# Mutating a minibinder against a Lokiarchaeota protein

The target is a C_GCAxxG_C_C family protein from Candidatus Lokiarchaeota archaeon.

Target sequence: MNSLDSSQKDIFERFQEKIEELKNTLPPLGRTPGNSCAANTLDNILDVLNIKDSEKSYFHNLAIPFSGFGSYETRKGWKGPCGIVSGAIAAIGIIMGGQETTKKQDVPLVFTKALRFSDKFESKYGSLSCWDLCGHDLSKDYQTYVKDKVWENICHKMVLFAIEQVMKLTRKDLKTKWK

Starting binder: SVEELLEALKGGNPAEKRELGIELLRKVYKGEVSEETGMEIVYSTLENTGKKELIDILDEVDEEDYAEFEAQ

Folding the sequences together gives this model.
Amino acid sequence: MNSLDSSQKDIFERFQEKIEELKNTLPPLGRTPGNSCAANTLDNILDVLNIKDSEKSYFHNLAIPFSGFGSYETRKGWKGPCGIVSGAIAAIGIIMGGQETTKKQDVPLVFTKALRFSDKFESKYGSLSCWDLCGHDLSKDYQTYVKDKVWENICHKMVLFAIEQVMKLTRKDLKTKWK
Amino acid sequence: SVEELLEALKGGNPAEKRELGIELLRKVYKGEVSEETGMEIVYSTLENTGKKELIDILDEVDEEDYAEFEAQ
Repeated sequence: MNSLDSSQKDIFERFQEKIEELKNTLPPLGRTPGNSCAANTLDNILDVLNIKDSEKSYFHNLAIPFSGFGSYETRKGWKGPCGIVSGAIAAIGIIMGGQETTKKQDVPLVFTKALRFSDKFESKYGSLSCWDLCGHDLSKDYQTYVKDKVWENICHKMVLFAIEQVMKLTRKDLKTKWK
Repeated sequence: SVEELLEALKGGNPAEKRELGIELLRKVYKGEVSEETGMEIVYSTLENTGKKELIDILDEVDEEDYAEFEAQ
């Protein structure tokens, strides 16, 4: 019996399903899916939003440089922001804007959601810095990062938390601007 | 006026600053102020209450805003 339920899962159920899916799956070989923590985090959220494939490609490519090798190296090592944080904050902006340019009077509200996300993430994990969070200076320790499965054991769990927090922080916009 | 509230925010005890921050950040949540004024509210509240208190204020204003939305 083919039963097509017109009450498609609501967007919050789809977020929870994405989180459960990710708990039970690992990316293909390599340290991150798509070679960027930010792109990985953003991609999974965009999948929930049912964004067109062409738009997902633009956002994926935009997100790539907000994490990953080389772009975040500082004089103090890989102390730049965690790509998961960057990808999640980008997702907040996309969700709150919907299909339109965010109204100027709403821009400060978007900033407050990013601030709250960063605070919740830092409170849970102790830092916003890649090196502090994963325990590795990726500019020097990439092979050890891969060998010790740091993505699977540390970073991947933070993606799950990030997705949950994005959903909570943007719940009003998800209800009003997204199906 | 927002200017008067911002000036008042610089004085007072912590409880008074918290109440003023809530009132100011409600205006940001409702989109009642310009981008420039909204940024001034956010940074002035941060400066006068500190980060921990600003987050607590934002948590409260957000819950209030969502409750109003749900009630409609």

All complexes here are modeled, and all binding outcomes are predicted from them rather than measured.

## Step 1

The binder takes Gly38 to Tyr in helix 3 and Asp62 to Arg in helix 4. Gly38 grazes target Pro108, while Asp62 forms salt bridges with target Lys113, Arg116 and Arg171.

The pair is predicted to be deleterious, so the starting sequence remains the working design. The variant has no reliable placement on the target. Arginine probably repels the basic cluster that aspartate matches, and tyrosine may not fit in glycine's space.

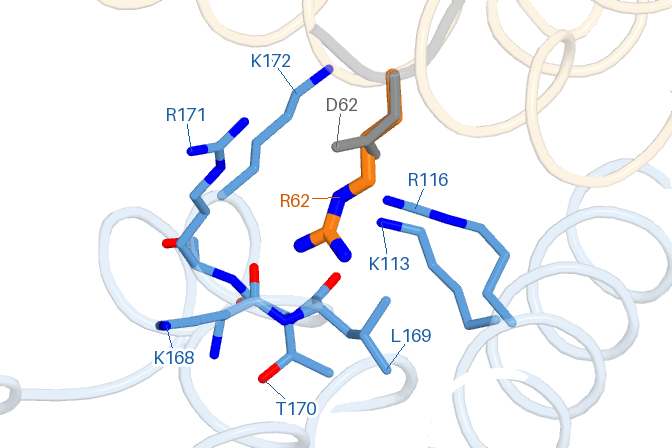
Asp62 to Arg overlaid on the earlier pose, with the old side chain gray, the new one orange and target residues, including Lys113, Arg116 and Arg171, blue. Here and below, any dashes link polar atoms that lie close in one sampled model; only those that persist from model to model count as bonds in the text.

## Step 2

Binder helix 4 receives Leu54 to Ala, Ile55 to Leu and Tyr66 to Arg. Leu54 brushes target Leu115, and Ile55 rests on target Leu115, Arg116 and Asp119. Tyr66 lies against target Arg171, Lys172 and Lys175, hydrogen bonding to the last.

This variant ranks lower and is dropped. Its binding geometry is uncertain, but Arg66 would face positive charges, and the other mutations may loosen packing around target Leu115.

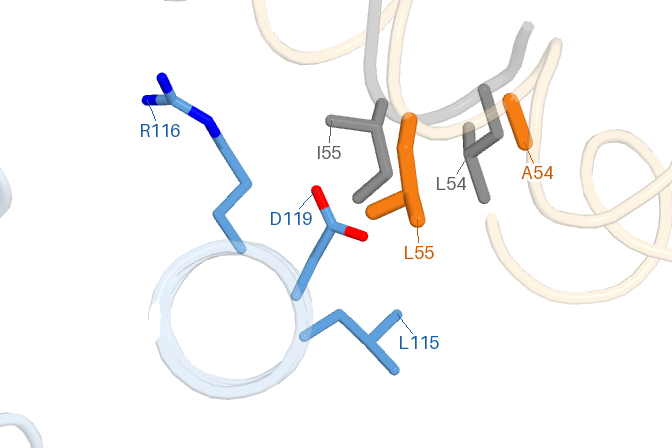
Ile55 to Leu and Leu54 to Ala beside target Leu115, Arg116 and Asp119.

## Step 3

The mutations are Lys51 to His, Asp59 to Asn and Asp65 to Ser, all in binder helix 4. The original residues form salt bridges with target Glu122, Arg116 and Lys172, respectively.

The result is a predicted loss, and none is kept. No dependable complex emerges. Largely neutral side chains can still hydrogen bond, but they presumably give up the charge pairing that aligns this helix.

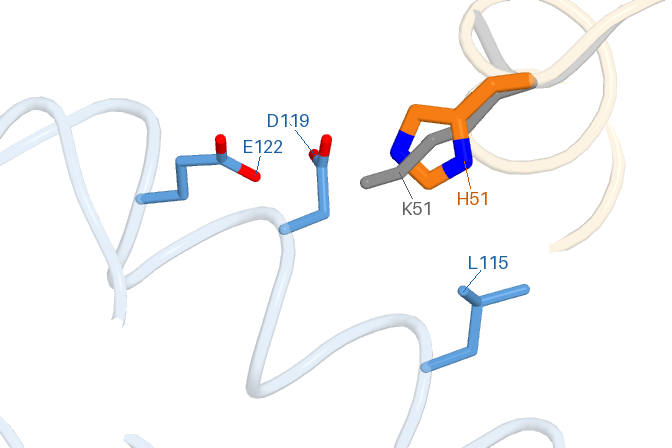
Lys51 to His overlaid on the earlier pose, near target Leu115, Asp119 and Glu122.

## Step 4

Glu35 to Asp in binder helix 3 joins Asp62 to Pro and Glu63 to Arg in helix 4. Glu35 leans on target Lys104 and Val107, Asp62 pairs with the target's basic cluster, and Glu63 bridges to target Arg171.

The set is computed to be unfavorable and is discarded. The model cannot place it with confidence. Proline likely disrupts the helix, Arg63 may repel its former partner, and the shorter Asp35 may lack reach.

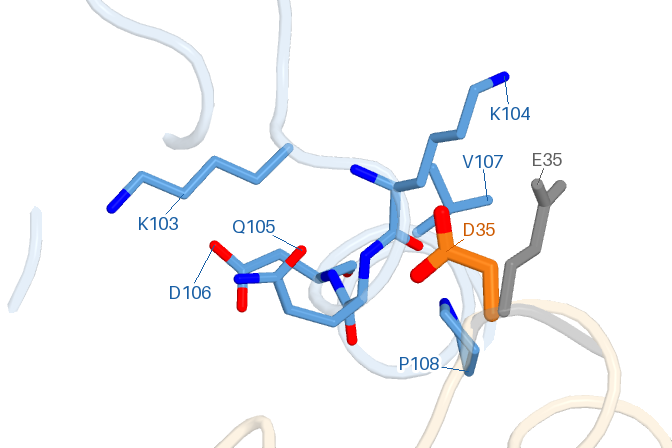
Glu35 to Asp overlaid on the earlier pose, near target Lys104, Val107 and Pro108.

## Step 5

Binder helix 2 takes Ile22 to Met and Tyr29 to Gln. Ile22 has no persistent target contact, whereas Tyr29 sits against target Leu109 and Lys113.

The pair ranks higher and enters the working design. Met22 stays off the interface, Gln29 only skims target Leu109, and binder Val28 loses its packing on that leucine. Reduced contact does not explain the gain, though a smaller polar residue may suit this edge of the site.

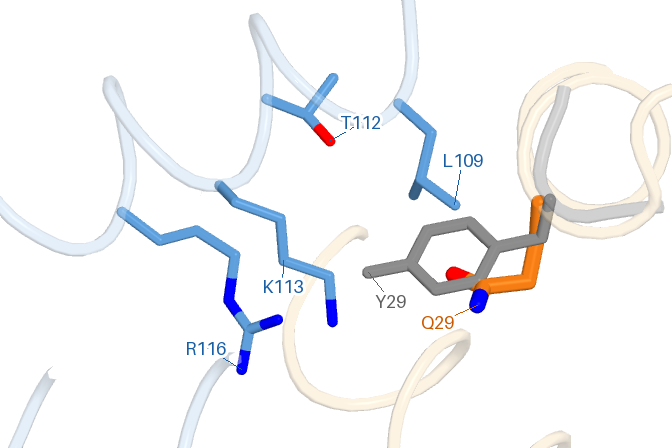
Tyr29 to Gln beside target Leu109, Thr112, Lys113 and Arg116.

## Step 6

Asp59 to Tyr and Tyr66 to Trp both fall in binder helix 4. Asp59 now pairs with target Arg116 and Lys120. Tyr66 rests on target Arg171 and Lys172 and hydrogen bonds to Lys175.

These mutations are predicted to diminish binding and are left behind. With no trustworthy pose, the cause is open: Tyr59 gives up a well-matched negative charge, and tryptophan is bulkier than tyrosine and lacks its hydroxyl.

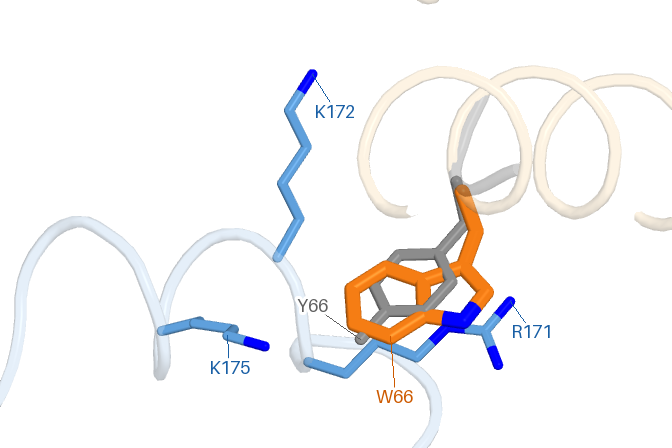
Tyr66 to Trp beside target Arg171, Lys172 and Lys175.

## Step 7

The binder receives Val42 to Ile in helix 3 and Lys52 to Asp in helix 4. Val42 contacts target Phe111 and Thr112, while Lys52 has no regular partner on the target.

A predicted gain carries both forward. Ile42 now meets target Pro108 and Thr112, and Asp52 sits near the similarly charged target Asp119. Isoleucine's extra carbon may improve the fit enough to offset that repulsion, but neither mutation is tested alone.

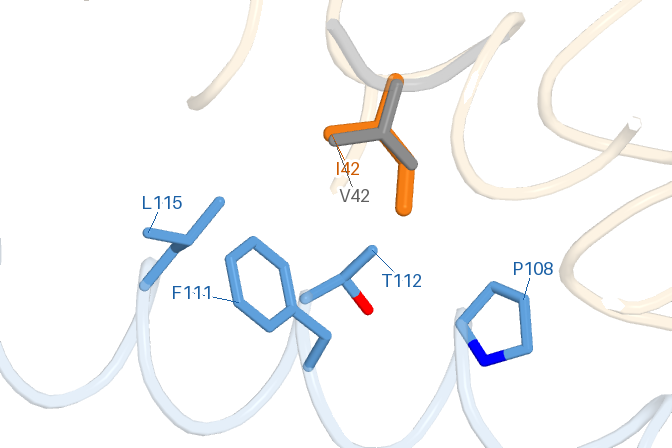
Val42 to Ile among target Pro108, Phe111, Thr112 and Leu115.

## Step 8

Leu25 to Phe in binder helix 2 comes with Leu46 to Lys in helix 3. Neither leucine consistently touches the target.

The combination is predicted to be beneficial and becomes the working design. Phe25 just reaches target Thr112, and Lys46 makes no lasting contact. So light a touch explains little, although the ring might also help brace the binder's helices.

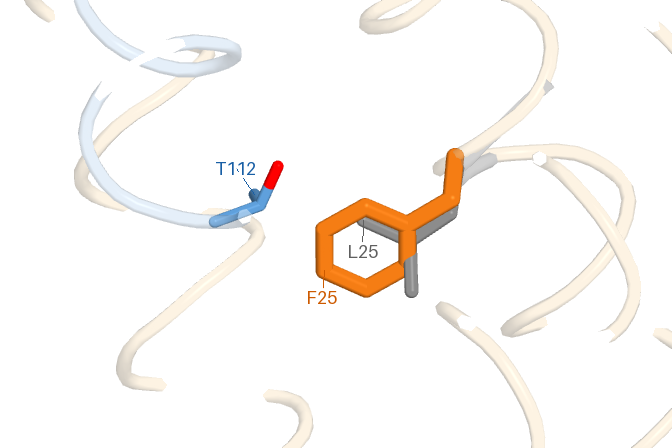
Leu25 to Phe near target Thr112.

## Step 9

This step combines Gly12 to Ala in a binder loop, Phe25 to Leu in helix 2 and Tyr66 to Glu in helix 4. Gly12 is off the interface, Phe25 grazes target Thr112, and Tyr66 spans target Arg171, Lys172 and Lys175.

The variant ranks far lower and is set aside. Neither Ala12 nor Leu25 engages the target. Glu66 packs and pairs with target Arg171 alone, while binder Asp62 and Glu63 lose their bridges to it. The new acid may compete for an occupied partner while sacrificing the ring's broad packing.

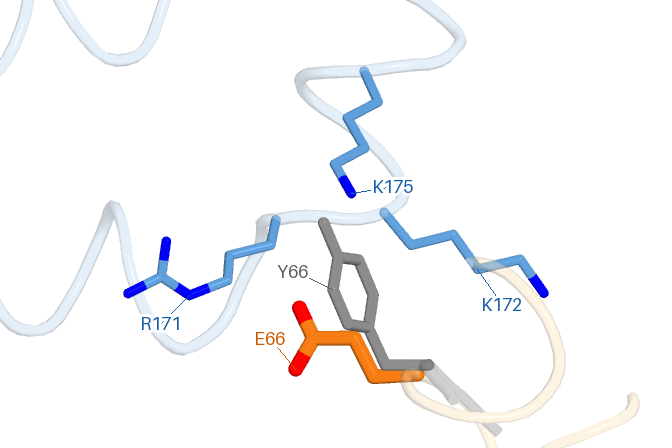
Tyr66 to Glu beside target Arg171, Lys172 and Lys175.

## Step 10

Met39 to Ser in binder helix 3 accompanies Ile55 to Tyr in helix 4. Met39 covers target Pro108 and Phe111, and Ile55 lies on target Arg116 and Asp119.

The pair is computed to be unfavorable and is not retained. Ser39 only brushes target Phe111, while Tyr55 adds target Leu115. Binder Phe25 and Gln29 gain packing, Ile42 shifts from target Pro108 to Phe111, Glu35 leaves target Lys104, and Asp52 moves clear of target Asp119. Losing methionine's hydrophobic cover may outweigh the added contacts.

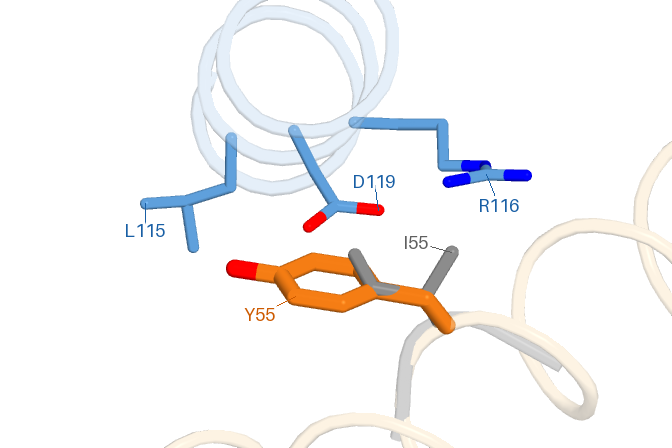
Ile55 to Tyr beside target Leu115, Arg116 and Asp119.

## Step 11

The binder takes Glu35 to Gln in helix 3 and Lys51 to Phe in helix 4. Glu35 rests against target Lys104 and Val107, and Lys51 now bridges to target Asp119 and Glu122.

The predicted loss is large, so the working design stands. The variant's position on the target is unresolved. Phenylalanine cannot pair with the target's acids, a plausible cause, though neutralizing Glu35 may also contribute.

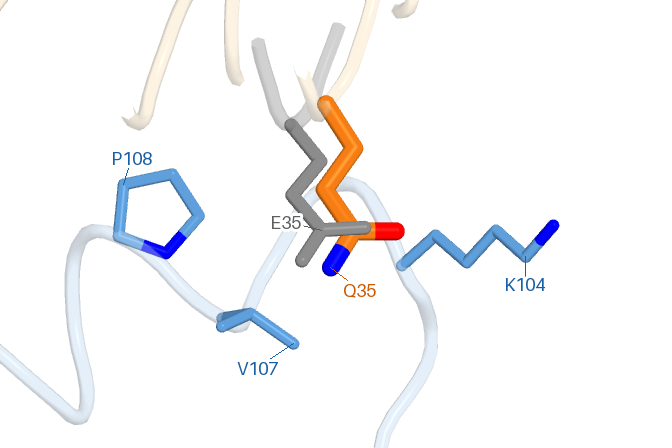
Glu35 to Gln beside target Lys104, Val107 and Pro108.

## Step 12

Binder helix 4 receives Asp52 to Lys and Tyr66 to Leu. Asp52 lies near target Asp119, while Tyr66 stretches across target Arg171, Lys172 and Lys175.

Together they are predicted to be strongly deleterious, and both are dropped. Lys52 removes the like-charge encounter but finds no stable partner, and Leu66 touches only target Arg171. That arginine gains a bridge to binder Glu70 but loses those to Asp62 and Glu63, and binder Ile55 slips off target Arg116. The resemblance to step 9 suggests that tyrosine helps position target Arg171.

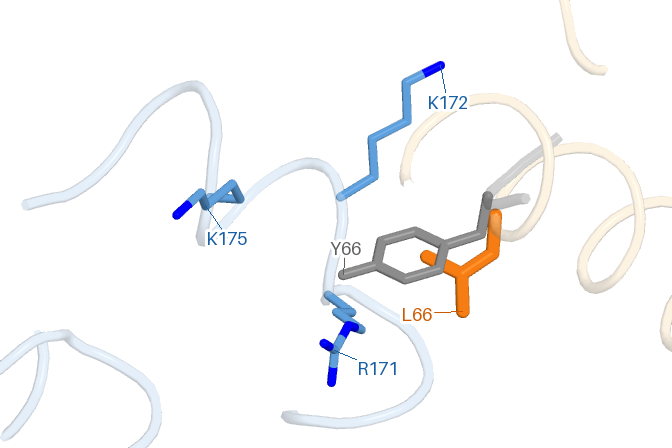
Tyr66 to Leu beside target Arg171, Lys172 and Lys175.

## Step 13

The mutations are Asn13 to Ser in a binder loop, Tyr43 to Arg in helix 3 and Asp56 to Arg in helix 4. None of the original residues holds a contact with the target.

The trio is predicted to boost binding and joins the working design. The new residues also stay off the interface, although binder Gln29 settles against target Leu109. The contacts offer no clear explanation, and the effect may be indirect.

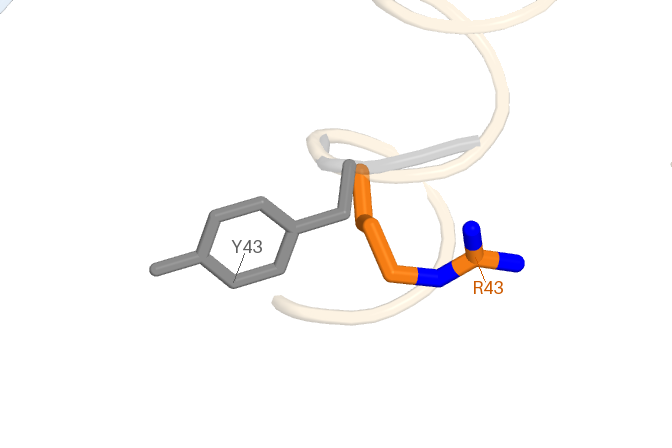
Tyr43 to Arg, with no target residue near enough to show.

## Step 14

Glu35 to Gln and Ile42 to Val in binder helix 3 come with Lys51 to Val in helix 4. Glu35 contacts target Lys104 and Val107, and Ile42 meets target Pro108 and Thr112. Lys51 lies along target Asp119 and pairs with Glu122.

This variant ranks much lower and is discarded. Gln35 preserves the old contacts, but Val42 merely skims target Thr112 and Val51 disengages. The lost salt bridge and thinner packing therefore seem the likelier causes.

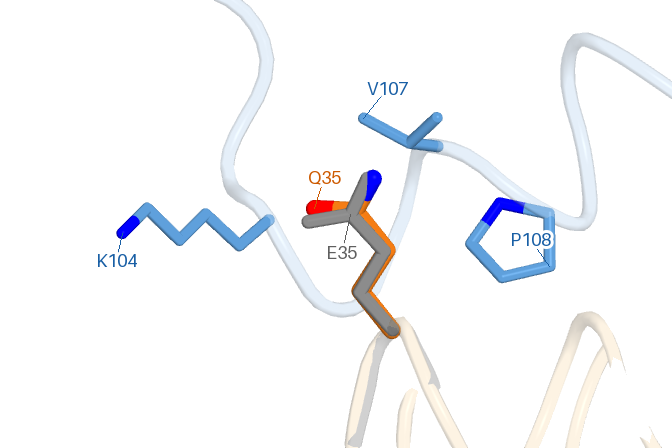
Glu35 to Gln with target Lys104, Val107 and Pro108.

## Step 15

The binder receives Phe25 to Trp in helix 2 and Glu70 to Asp in helix 4. Phe25 lightly touches target Thr112, and Glu70 forms a salt bridge with target Lys175.

The pair is computed to be highly unfavorable, leaving the working design unchanged. No convincing pose is found. Both mutations preserve chemical class, so size may matter: tryptophan could crowd its neighbors, and aspartate could fall short of the lysine.

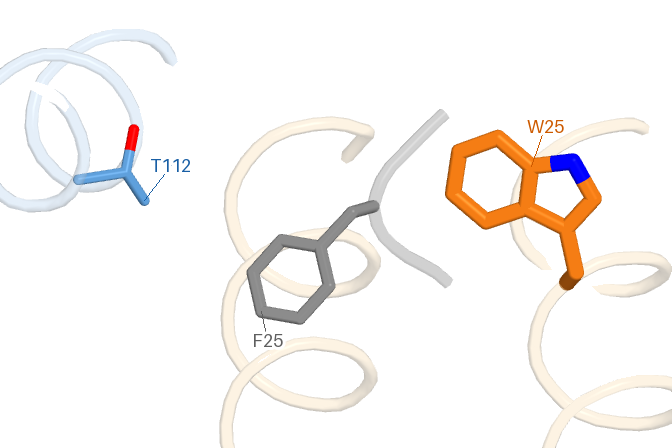
Phe25 to Trp overlaid on the earlier pose, near target Thr112.

## Step 16

Binder helix 3 takes Glu35 to Met and Ile42 to Ser. Glu35 sits against target Lys104 and Val107, and Ile42 against target Pro108 and Thr112.

A large predicted loss rules the pair out, and the modeled complex is too uncertain to read. Serine is probably too small and polar to replace isoleucine, while methionine removes a negative charge near a target lysine.

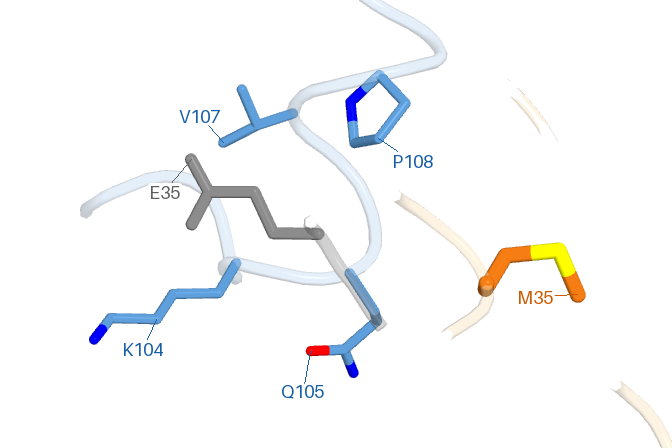
Glu35 to Met overlaid on the earlier pose, near target Lys104, Gln105, Val107 and Pro108.

## Step 17

Gln29 to Arg in binder helix 2 is paired with Asp62 to Lys in helix 4. Gln29 rests on target Leu109, and Asp62 bridges to target Lys113, Arg116 and Arg171.

The mutations are predicted to diminish binding sharply and are not adopted. The variant cannot be reliably placed. Both would bring positive charge toward the target's basic cluster, so repulsion is a likely cause, as in step 1.

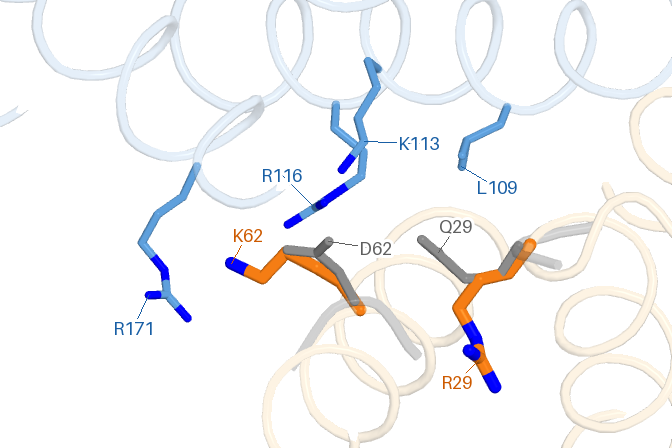
Asp62 to Lys and Gln29 to Arg beside target Leu109, Lys113, Arg116 and Arg171.

## What this target wants from a binder

The best design overall is the working design from step 13, which ranks far higher than the start and has a confidently predicted interface. It carries Asn13 to Ser, Ile22 to Met, Leu25 to Phe, Tyr29 to Gln, Val42 to Ile, Tyr43 to Arg, Leu46 to Lys, Lys52 to Asp and Asp56 to Arg.

Final binder: SVEELLEALKGGSPAEKRELGMELFRKVQKGEVSEETGMEIIRSTKENTGKDELIRILDEVDEEDYAEFEAQ

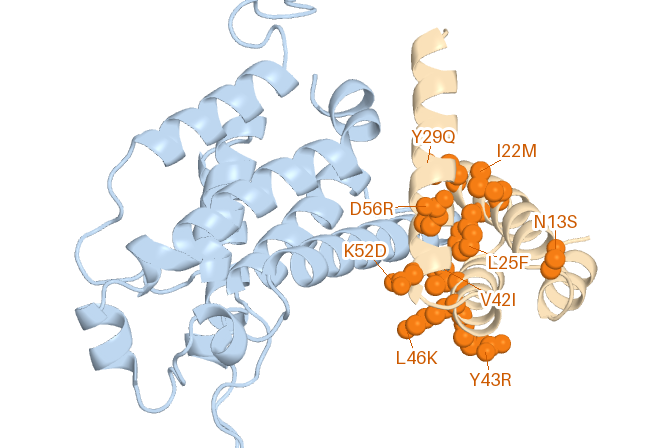
The whole final complex, with the target pale blue, the binder pale orange and side chains that differ from the start as orange spheres.

Because mutations always come in groups here, preferences at single positions are inferences. The predictions favor an acidic face on binder helix 4, where Asp59, Asp62, Glu63, Asp65 and Glu70 meet the target's lysines and arginines from Lys113 to Lys120 and from Arg171 to Lys175. Binder Lys51 supplies the opposite charge for target Glu122.

They also favor substantial hydrophobic side chains at binder Met39 and Ile42, over target Pro108, Phe111 and Thr112, and tyrosine at binder position 66, against target Arg171 and Lys172. Binder Val28, Ile55, Leu58 and Phe69 add nonpolar packing, with the polar Gln29 and Glu35 alongside.

The predictions argue against positive charge at binder positions 62 and 63, proline within helix 4, neutralizing salt-bridging residues, shrinking positions 39 or 42, and replacing Tyr66. Every favored step leaves the charge pairs of helix 4 in place and adjusts the residues around them.